# Shaping a Minibinder Against a Ribosomal Subunit Interface Protein

Our target was a bacterial ribosomal subunit interface protein, or possibly one domain of it.

Here is the target's sequence: MDIRIQSLKFDADTKLITFIEKKLAKLPKYYDEIRSIEVNLSLLPDFENKKVQFKIFIPGNDLVVERHSSRFEDAVIDCISVLKDLLVKVKEKKREI

And here is the 85-residue minibinder we started from: MRIRIDDDGIFVFDEGQLLLSVDRSLGGDNSYFYDEEEDKYIQIRDLTDEEFDELARIVRQNAGSLRRALRAIRRFVRRLRRRRQ

This is the structural model for those sequences.
């Protein structure tokens, strides 16, 4: 499972990158055929200005989730919560023939 | 130029762009300043109470001119980074 983390017009520090990688390492528990994950980090013109977008590449079914918060870490947690639900649904549809 | 300052935060916006975001209520790694010359956000880490108060004063004192405010904030951020090397 390949992970690519990108930040728009800033350098994400090592602590944030490590936090994201740790959270993403748990996703295979919900769906074991994830090929790659793209994470896009950006800053919004807002008070809650930390945006996180996840693109999850699965054979035949790409998922995109994005959230923003006052902290990148909180936006990551919000995205993961949604992704867990989406991955369960993808798994359930795979079982339906 | 739109400014908000409270006990834990300093925010500056202009024309739909975030120029300064300082937020101490959530930890020291969530603050960013837009450096126009580099076209890049510079992270501001671990402001002390004195440094936060100084930055707030700089923003208030220069609220009448975007160019003056950005110049003063940039000088503060550069000075801060030199001290921590």
């Amino acid at each position: 499972m390949d992970i690519r983390i990108q930040s728009l017009k800033f350098d994400a520090d090592t602590k944030l990158i490590t936090f994201i990688e740790k959270k993403l390492a748990k996703l295979p528990k919900y769906y074991d055929e994830i090929r790659s994950i793209e994470v896009n980090l950006s800053l919004l013109p807002d008070f809650e200005n930390k945006k996180v977008q996840f693109k999850i590449f699965i054979p035949g079914n790409d998922l995109v989730v994005e959230r923003h918060s006052s902290r990148f870490e909180d936006a990551v947690i919000d995205c993961i919560s949604v992704l867990k639900d989406l991955l369960v649904k993808v798994k359930e549809k795979k079982r339906e023939i | 130029m739109r400014i908000r300052i409270d006990d834990d935060g300093i925010f500056v916006f202009d024309e739909g762009q975030l120029l300064l975001s300082v937020d101490r209520s959530l930890g020291g790694d969530n603050s960013y300043f837009y450096d126009e010359e580099e076209d890049k956000y510079i992270q501001i880490r671990d402001l002390t109470d004195e440094e936060f108060d100084e930055l707030a004063r700089i923003v208030r004192q220069n609220a009448g001119s975007l160019r003056r405010a950005l110049r003063a904030i940039r000088r503060f951020v550069r000075r801060l980074r030199r001290r921590r090397q």

The site on the target was mostly loops: Lys9 through Asp13, the stretch around Pro45, Phe47 and Asn49, and Ser70 with Arg71. Strand residues Leu43 and Lys50 and helical residues Lys15, Leu16, Phe72 and Glu73 completed it.

Nothing here was measured: all the structures were computed, and every outcome was a prediction drawn from their interfaces. Each design was made by editing the running best, initially the starting binder, and was then compared with it.

## 1. Phe13Tyr

Let's begin on the binder's second strand, where Phe13 lay against the target's Pro45, Asp46 and Phe47. The Phe13Tyr variant was predicted to bind far less avidly than the running best, and was dropped.

No reliable complex emerged. Tyrosine adds only a hydroxyl, so perhaps this close, largely nonpolar contact could not accommodate a polar tip.

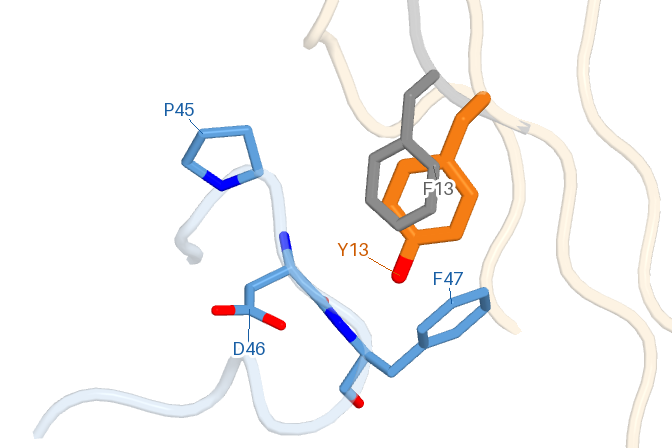
Phe13Tyr beside the target's Pro45, Asp46 and Phe47, with the old side chain gray, the new one orange and target residues blue, as in all close-ups. In every panel, a dashed line is a polar contact in that particular model; some don't hold up in repeat predictions, and the text doesn't count them.

## 2. Phe11Val and Phe13Ile

Next came the same position with its strand neighbor Phe11, which also rested on the target's Phe47. When introduced into this binder, Phe11Val and Phe13Ile greatly improved predicted binding, giving a new running best.

Both smaller side chains kept their predecessors' partners. The binder also gained hydrogen bonds from Ser21 to the target's Lys50 and from Asn30 to the target's Glu73. Beta-branched residues suit strands and may have let the sheet settle closer, though we couldn't credit either edit alone.

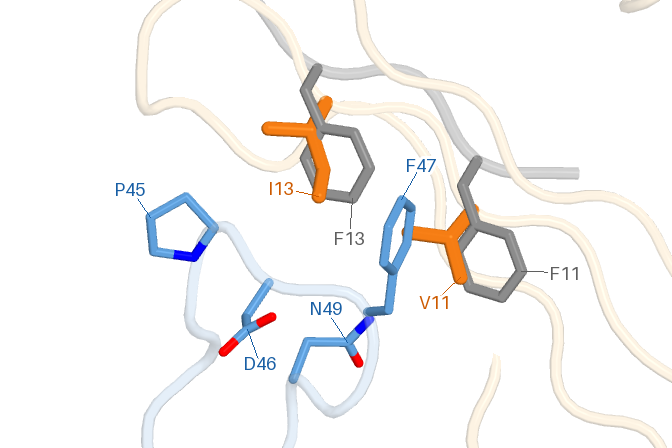
Phe11Val and Phe13Ile with the target's Pro45, Asp46, Phe47 and Asn49.

## 3. Ile13Glu, Asn30Trp and Arg45Pro

The binder's Ile13 now covered the target's Pro45 to Phe47. Its loop residue Asn30 hydrogen-bonded to the target's Lys50, Phe72 and Glu73, while Arg45, in another loop, formed a salt bridge with the target's Asp13. With Ile13Glu, Asn30Trp and Arg45Pro, predicted binding weakened sharply, and the edits were discarded.

The binder found no convincing placement. Glutamate near the target's Asp46 could have been repelled, and tryptophan probably couldn't reproduce asparagine's compact hydrogen bonding.

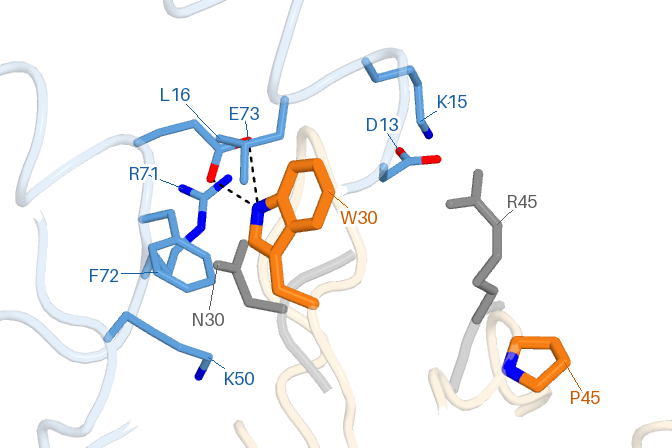
Asn30Trp and Arg45Pro with the target's Asp13, Lys50, Arg71, Phe72 and Glu73.

## 4. Leu26Phe, Tyr32Glu and Tyr41His

The binder's loop residue Leu26 leaned on the target's Arg71. On strand four, Tyr32 nestled among the target's Phe10, Leu43, Lys50 and Phe72; on strand five, Tyr41 paired backbones with the target's Lys9 and touched Leu43. Now, when it came to Leu26Phe, Tyr32Glu and Tyr41His, predicted binding got much worse, so the running best stood.

The complex was too uncertain to read. One plausible cause was placing a charge at position 32, in a hydrophobic patch.

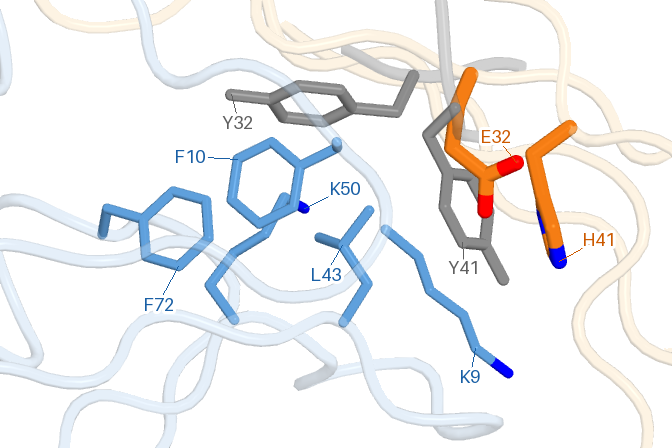
Tyr32Glu and Tyr41His with the target's Lys9, Phe10, Leu43, Lys50 and Phe72.

## 5. Arg4Lys, Lys40Gly and Arg45Pro

On the binder's first strand, Arg4 lay across the target's Phe47. Lys40, on strand five, touched the target's Lys9 and Phe10 and paired with Asp11, while Arg45 paired with the target's Asp13. The variant carrying Arg4Lys, Lys40Gly and Arg45Pro was expected to bind less avidly than the running best, and was set aside.

Lys4 still reached the target's Phe47, but Gly40 only grazed its Lys9, and Pro45 made no lasting contact. The binder's Asp29 also lost a salt bridge to the target's Lys15. Shedding these charge pairs probably contributed.

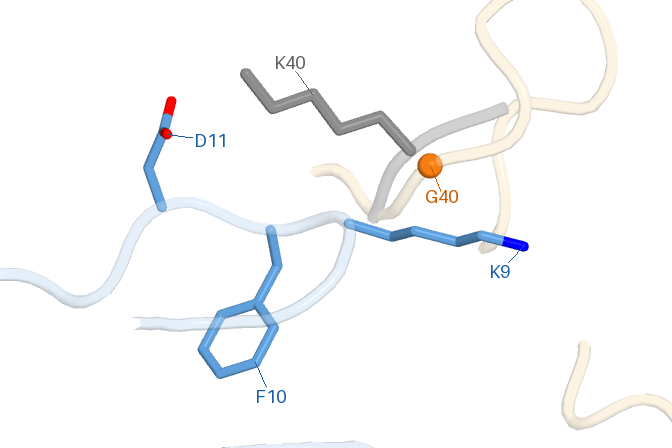
Lys40Gly with the target's Lys9, Phe10 and Asp11.

## 6. Arg2Trp and Gly16Trp

The binder's Arg2, on strand one, also rested on the target's Phe47, and its loop residue Gly16 brushed the target's Pro45. Introducing Arg2Trp and Gly16Trp severely impaired predicted binding, and neither was kept.

There was no trustworthy pose to inspect. The bulky rings may have crowded the edge of the site, or disturbed the binder's own fold.

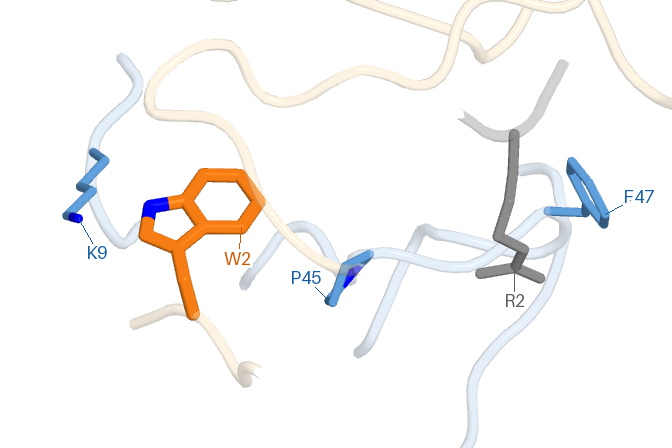
Arg2Trp, laid onto the earlier design's pose, with the target's Lys9, Pro45 and Phe47.

## 7. Gly16Arg and Arg45Tyr

Again we had the binder's Gly16, just skimming the target's Pro45, and Arg45, bridged to the target's Asp13. With Gly16Arg and Arg45Tyr, predicted binding held about steady, and the running best stayed in place.

Arg16 and Tyr45 only grazed those same partners, and the binder's Gln43 lost its hydrogen bond to the target's Asp13. So these Asp13 contacts looked dispensable, unless the new arginine somehow compensated.

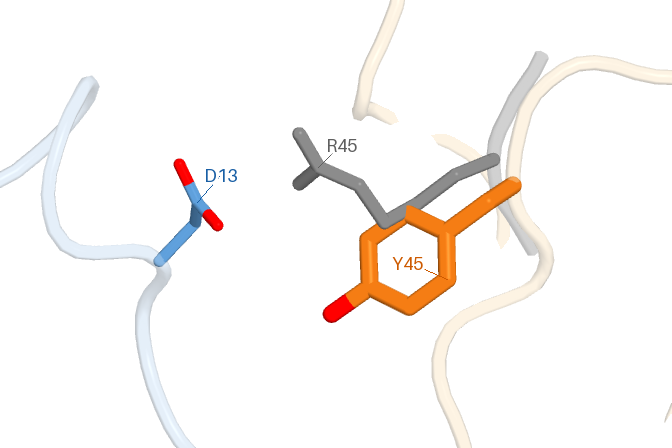
Arg45Tyr beside the target's Asp13.

## 8. Leu18Glu, Ser21Phe and Asn30Tyr

Move now to the binder's third strand. Leu18 sat against the target's Leu43 and Asn49, and Ser21 hydrogen-bonded to the target's Asn49 and Lys50, which the binder's Asn30 also engaged. When it came to Leu18Glu, Ser21Phe and Asn30Tyr, predicted binding got far worse, and we kept the running best.

No dependable arrangement was found. Notice the reversed chemistry: a nonpolar contact became charged, and small hydrogen-bonding residues became large rings. Any of these could have been responsible.

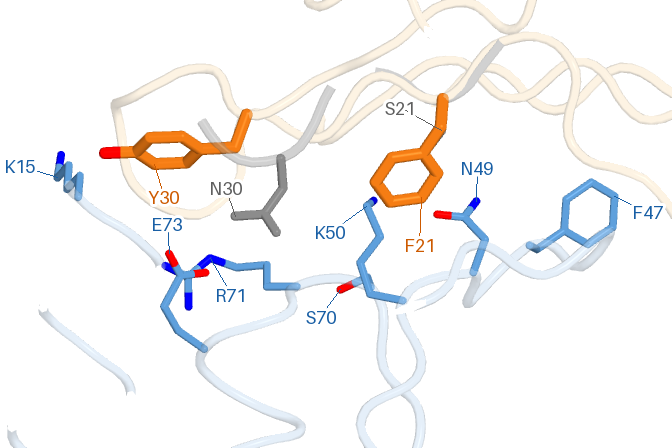
Asn30Tyr and Ser21Phe, laid onto the earlier design's pose, with the target's Asn49, Lys50, Ser70, Arg71 and Glu73.

## 9. Leu18Phe and Arg45His

Here the binder's Leu18 again started against the target's Leu43 and Asn49, and Arg45 against the target's Asp13. The variant with Leu18Phe and Arg45His was predicted to bind much less avidly than the running best, and went no further.

Phe18 kept the target's Leu43 but lost its Asn49, and His45 scarcely reached its Asp13. Since design 7 had tolerated losing that salt bridge, I suspected a poor fit at position 18, though that edit wasn't tested alone.

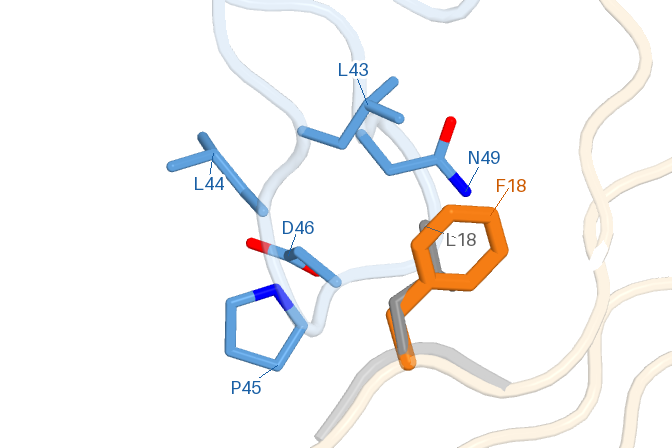
Leu18Phe with the target's Leu43, Leu44, Pro45, Asp46 and Asn49.

## 10. Ile3Phe, Ile13Leu and Leu18Lys

The binder's Ile3, on strand one, hardly met the target's Phe47, whereas Ile13 covered that ring and Leu18 lay on the target's Leu43 and Asn49. Once introduced, Ile3Phe, Ile13Leu and Leu18Lys badly impaired predicted binding, and were abandoned.

The docking became unreliable. Lysine may have been unwelcome beside the target's Leu43, leucine lacks isoleucine's beta branch, and Phe3 might have strained the fold. We couldn't separate these possibilities.

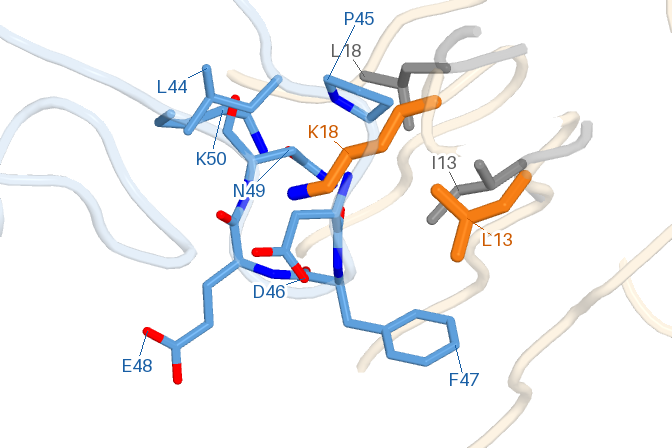
Leu18Lys and Ile13Leu, laid onto the earlier design's pose, with the target's Leu44 through Lys50.

## 11. Asn30Ser, Tyr32Phe and Arg45Glu

Recall that the binder's Asn30 bonded to the target's Lys50, Phe72 and Glu73, Tyr32 filled the patch around the target's Phe10, and Arg45 paired with the target's Asp13. With Asn30Ser, Tyr32Phe and Arg45Glu, predicted binding weakened, leaving the running best unchanged.

Phe32 preserved the ring's packing, but Ser30 made only glancing contact with the target's Lys50, and Glu45 had no stable partner. Serine was probably too short to maintain the network, and glutamate may have been repelled by the target's Asp13.

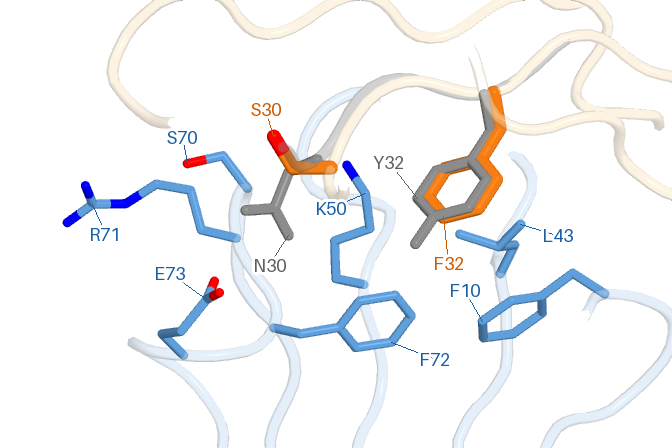
Tyr32Phe and Asn30Ser with the target's Phe10, Leu43, Lys50, Arg71, Phe72 and Glu73.

## 12. Arg4Leu, Leu18Phe and Asn30Asp

The binder's Arg4 lay on the target's Phe47, Leu18 on its Leu43 and Asn49, and Asn30 bonded to its Glu73 and nearby residues. As for Arg4Leu, Leu18Phe and Asn30Asp, predicted binding got much worse, and none was retained.

No credible complex formed in the model. Aspartate matches asparagine's shape, but it gives up the side-chain hydrogen-bond donor and would bring negative charge toward the target's Glu73. Leu18Phe was also already under suspicion.

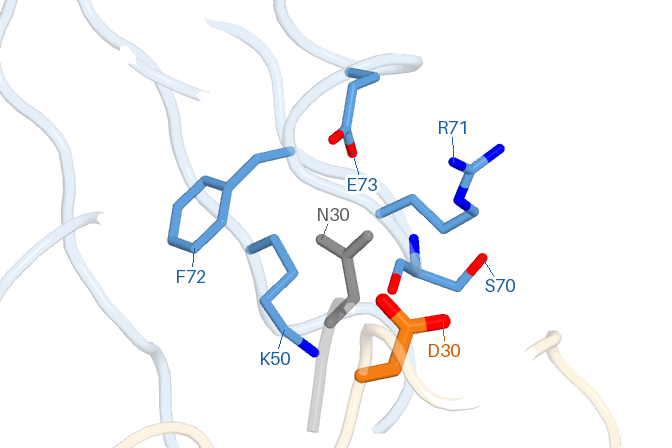
Asn30Asp with the target's Lys50, Ser70, Arg71, Phe72 and Glu73.

## 13. Gly9Phe

Gly9, on the binder's second strand, had no regular contact with the target. The Gly9Phe variant was predicted to bind more avidly than the running best, and took its place.

The new ring settled on the target's Ser70 and Arg71. The binder's Arg2 gained a salt bridge to the target's Asp46, Arg4 a hydrogen bond to its Ser70, and Leu18 a contact with its Leu44, although Asn30 lost the backbone bond to its Lys50. This lone edit earned the credit, probably by covering unused surface and nudging the sheet into a better fit.

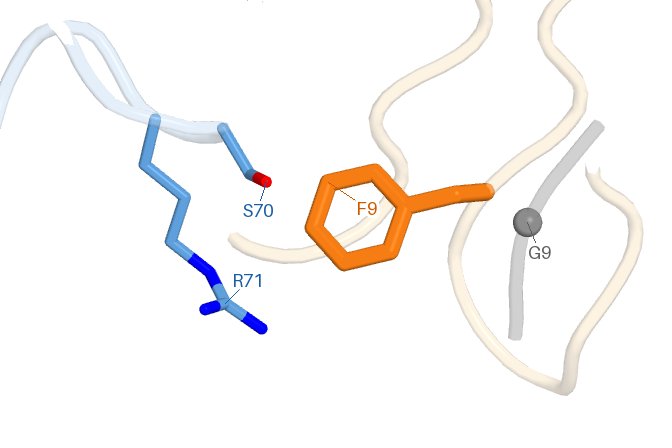
Gly9Phe with the target's Ser70 and Arg71.

## 14. Ser25Asp

The binder's loop residue Ser25 hydrogen-bonded to the target's Arg71. When introduced into this binder, Ser25Asp impaired predicted binding, and was not carried forward.

You might have expected a salt bridge, but Asp25 barely reached that arginine; the binder's Asp23 paired with it instead. Asn30 regained the target's Lys50, yet the binder's Arg4 and Phe9 lost the target's Ser70, and Arg2 lost its bridge to the target's Asp46. The added charge seemed to rearrange the contacts at a net cost.

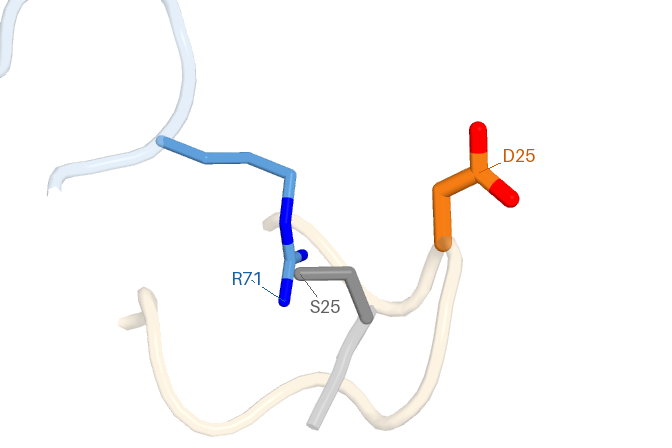
Ser25Asp beside the target's Arg71.

## 15. Arg4Asn, Tyr32Asn and Arg45Gln

By now the binder's Arg4 engaged the target's Phe47 and Ser70. Tyr32 lay on the target's Phe10 and Leu43 and bonded to the backbone of its Asp11, while Arg45 only skimmed its Asp13. With Arg4Asn, Tyr32Asn and Arg45Gln, predicted binding weakened drastically, so the running best stood.

The model offered no secure pose. Asparagine probably lacked both the arginine's reach and the tyrosine's broad nonpolar face.

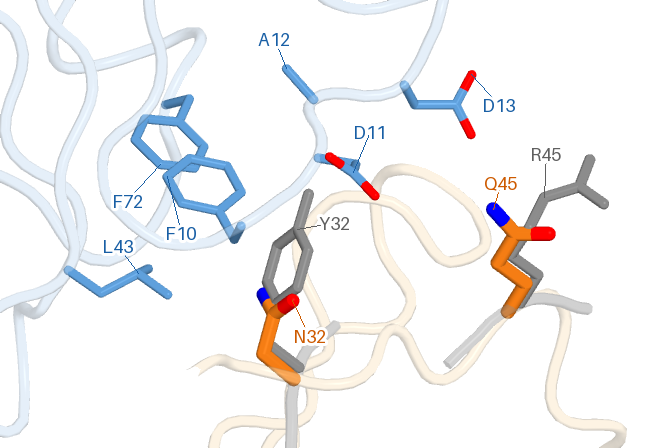
Tyr32Asn and Arg45Gln with the target's Phe10, Asp11, Asp13, Leu43 and Phe72.

## 16. Gln17Arg, Leu26Phe and Glu51Asp

The binder's Gln17, on strand three, brushed the target's Pro45, and Leu26 now rested on the target's Glu73. Glu51, in the binder's first helix, had no steady partner on the target. When it came to Gln17Arg, Leu26Phe and Glu51Asp, predicted binding got better, and this became the running best.

Arg17 still just brushed the target's Pro45, Phe26 grazed its Lys15 and Glu73, and Asp51 stayed out of contact, so the edited residues' contacts didn't explain the gain. Elsewhere, the binder's Arg4 bonded to the backbone of the target's Phe47 and Asp23 paired with the target's Arg71, while Arg2 lost its bridge to the target's Asp46.

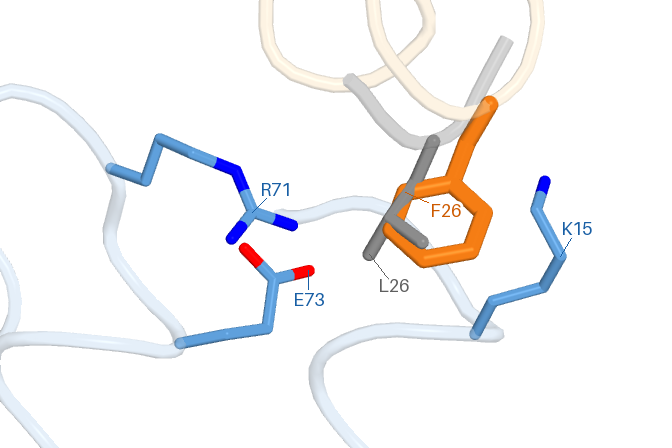
Leu26Phe with the target's Lys15, Arg71 and Glu73.

## What this target wanted

Design 16 was the overall best, carrying Gly9Phe, Phe11Val, Phe13Ile, Gln17Arg, Leu26Phe and Glu51Asp. It was predicted to bind far better than the starting binder, with a confidently modelled interface.

Here is its sequence: MRIRIDDDFIVVIDEGRLLLSVDRSFGGDNSYFYDEEEDKYIQIRDLTDEDFDELARIVRQNAGSLRRALRAIRRFVRRLRRRRQ

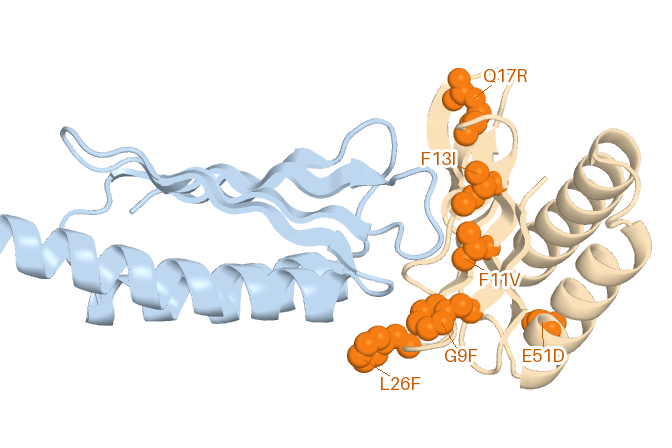
The whole final complex, with the target pale blue, the binder pale orange and the side chains that differ from the start as orange spheres.

So what should you take away? Around the target's Phe47, the predictions favored compact, beta-branched hydrophobic residues at binder positions 11 and 13, flanked by Arg2 and Arg4. They favored leucine at binder position 18 against the target's Leu43 and Asn49, an aromatic ring at 32 on the target's Phe10 and Leu43, and phenylalanine at 9 over the target's Ser70 and Arg71.

The best models also kept small, neutral hydrogen-bonding residues: the binder's Ser21 for the target's Asn49 and Lys50, Ser25 for its Arg71, and Asn30 for its Lys50 and Glu73. The binder's Asp39 to Tyr41 stayed along the target's Lys9, while the salt bridge from Arg45 appeared optional.

The predictions argued against tyrosine at binder position 13 and aspartate at 25, each tested alone. More tentatively, since those edits came in groups, they argued against charges at binder positions 13, 18 and 32, and against bulky rings at 18, 21 and 30.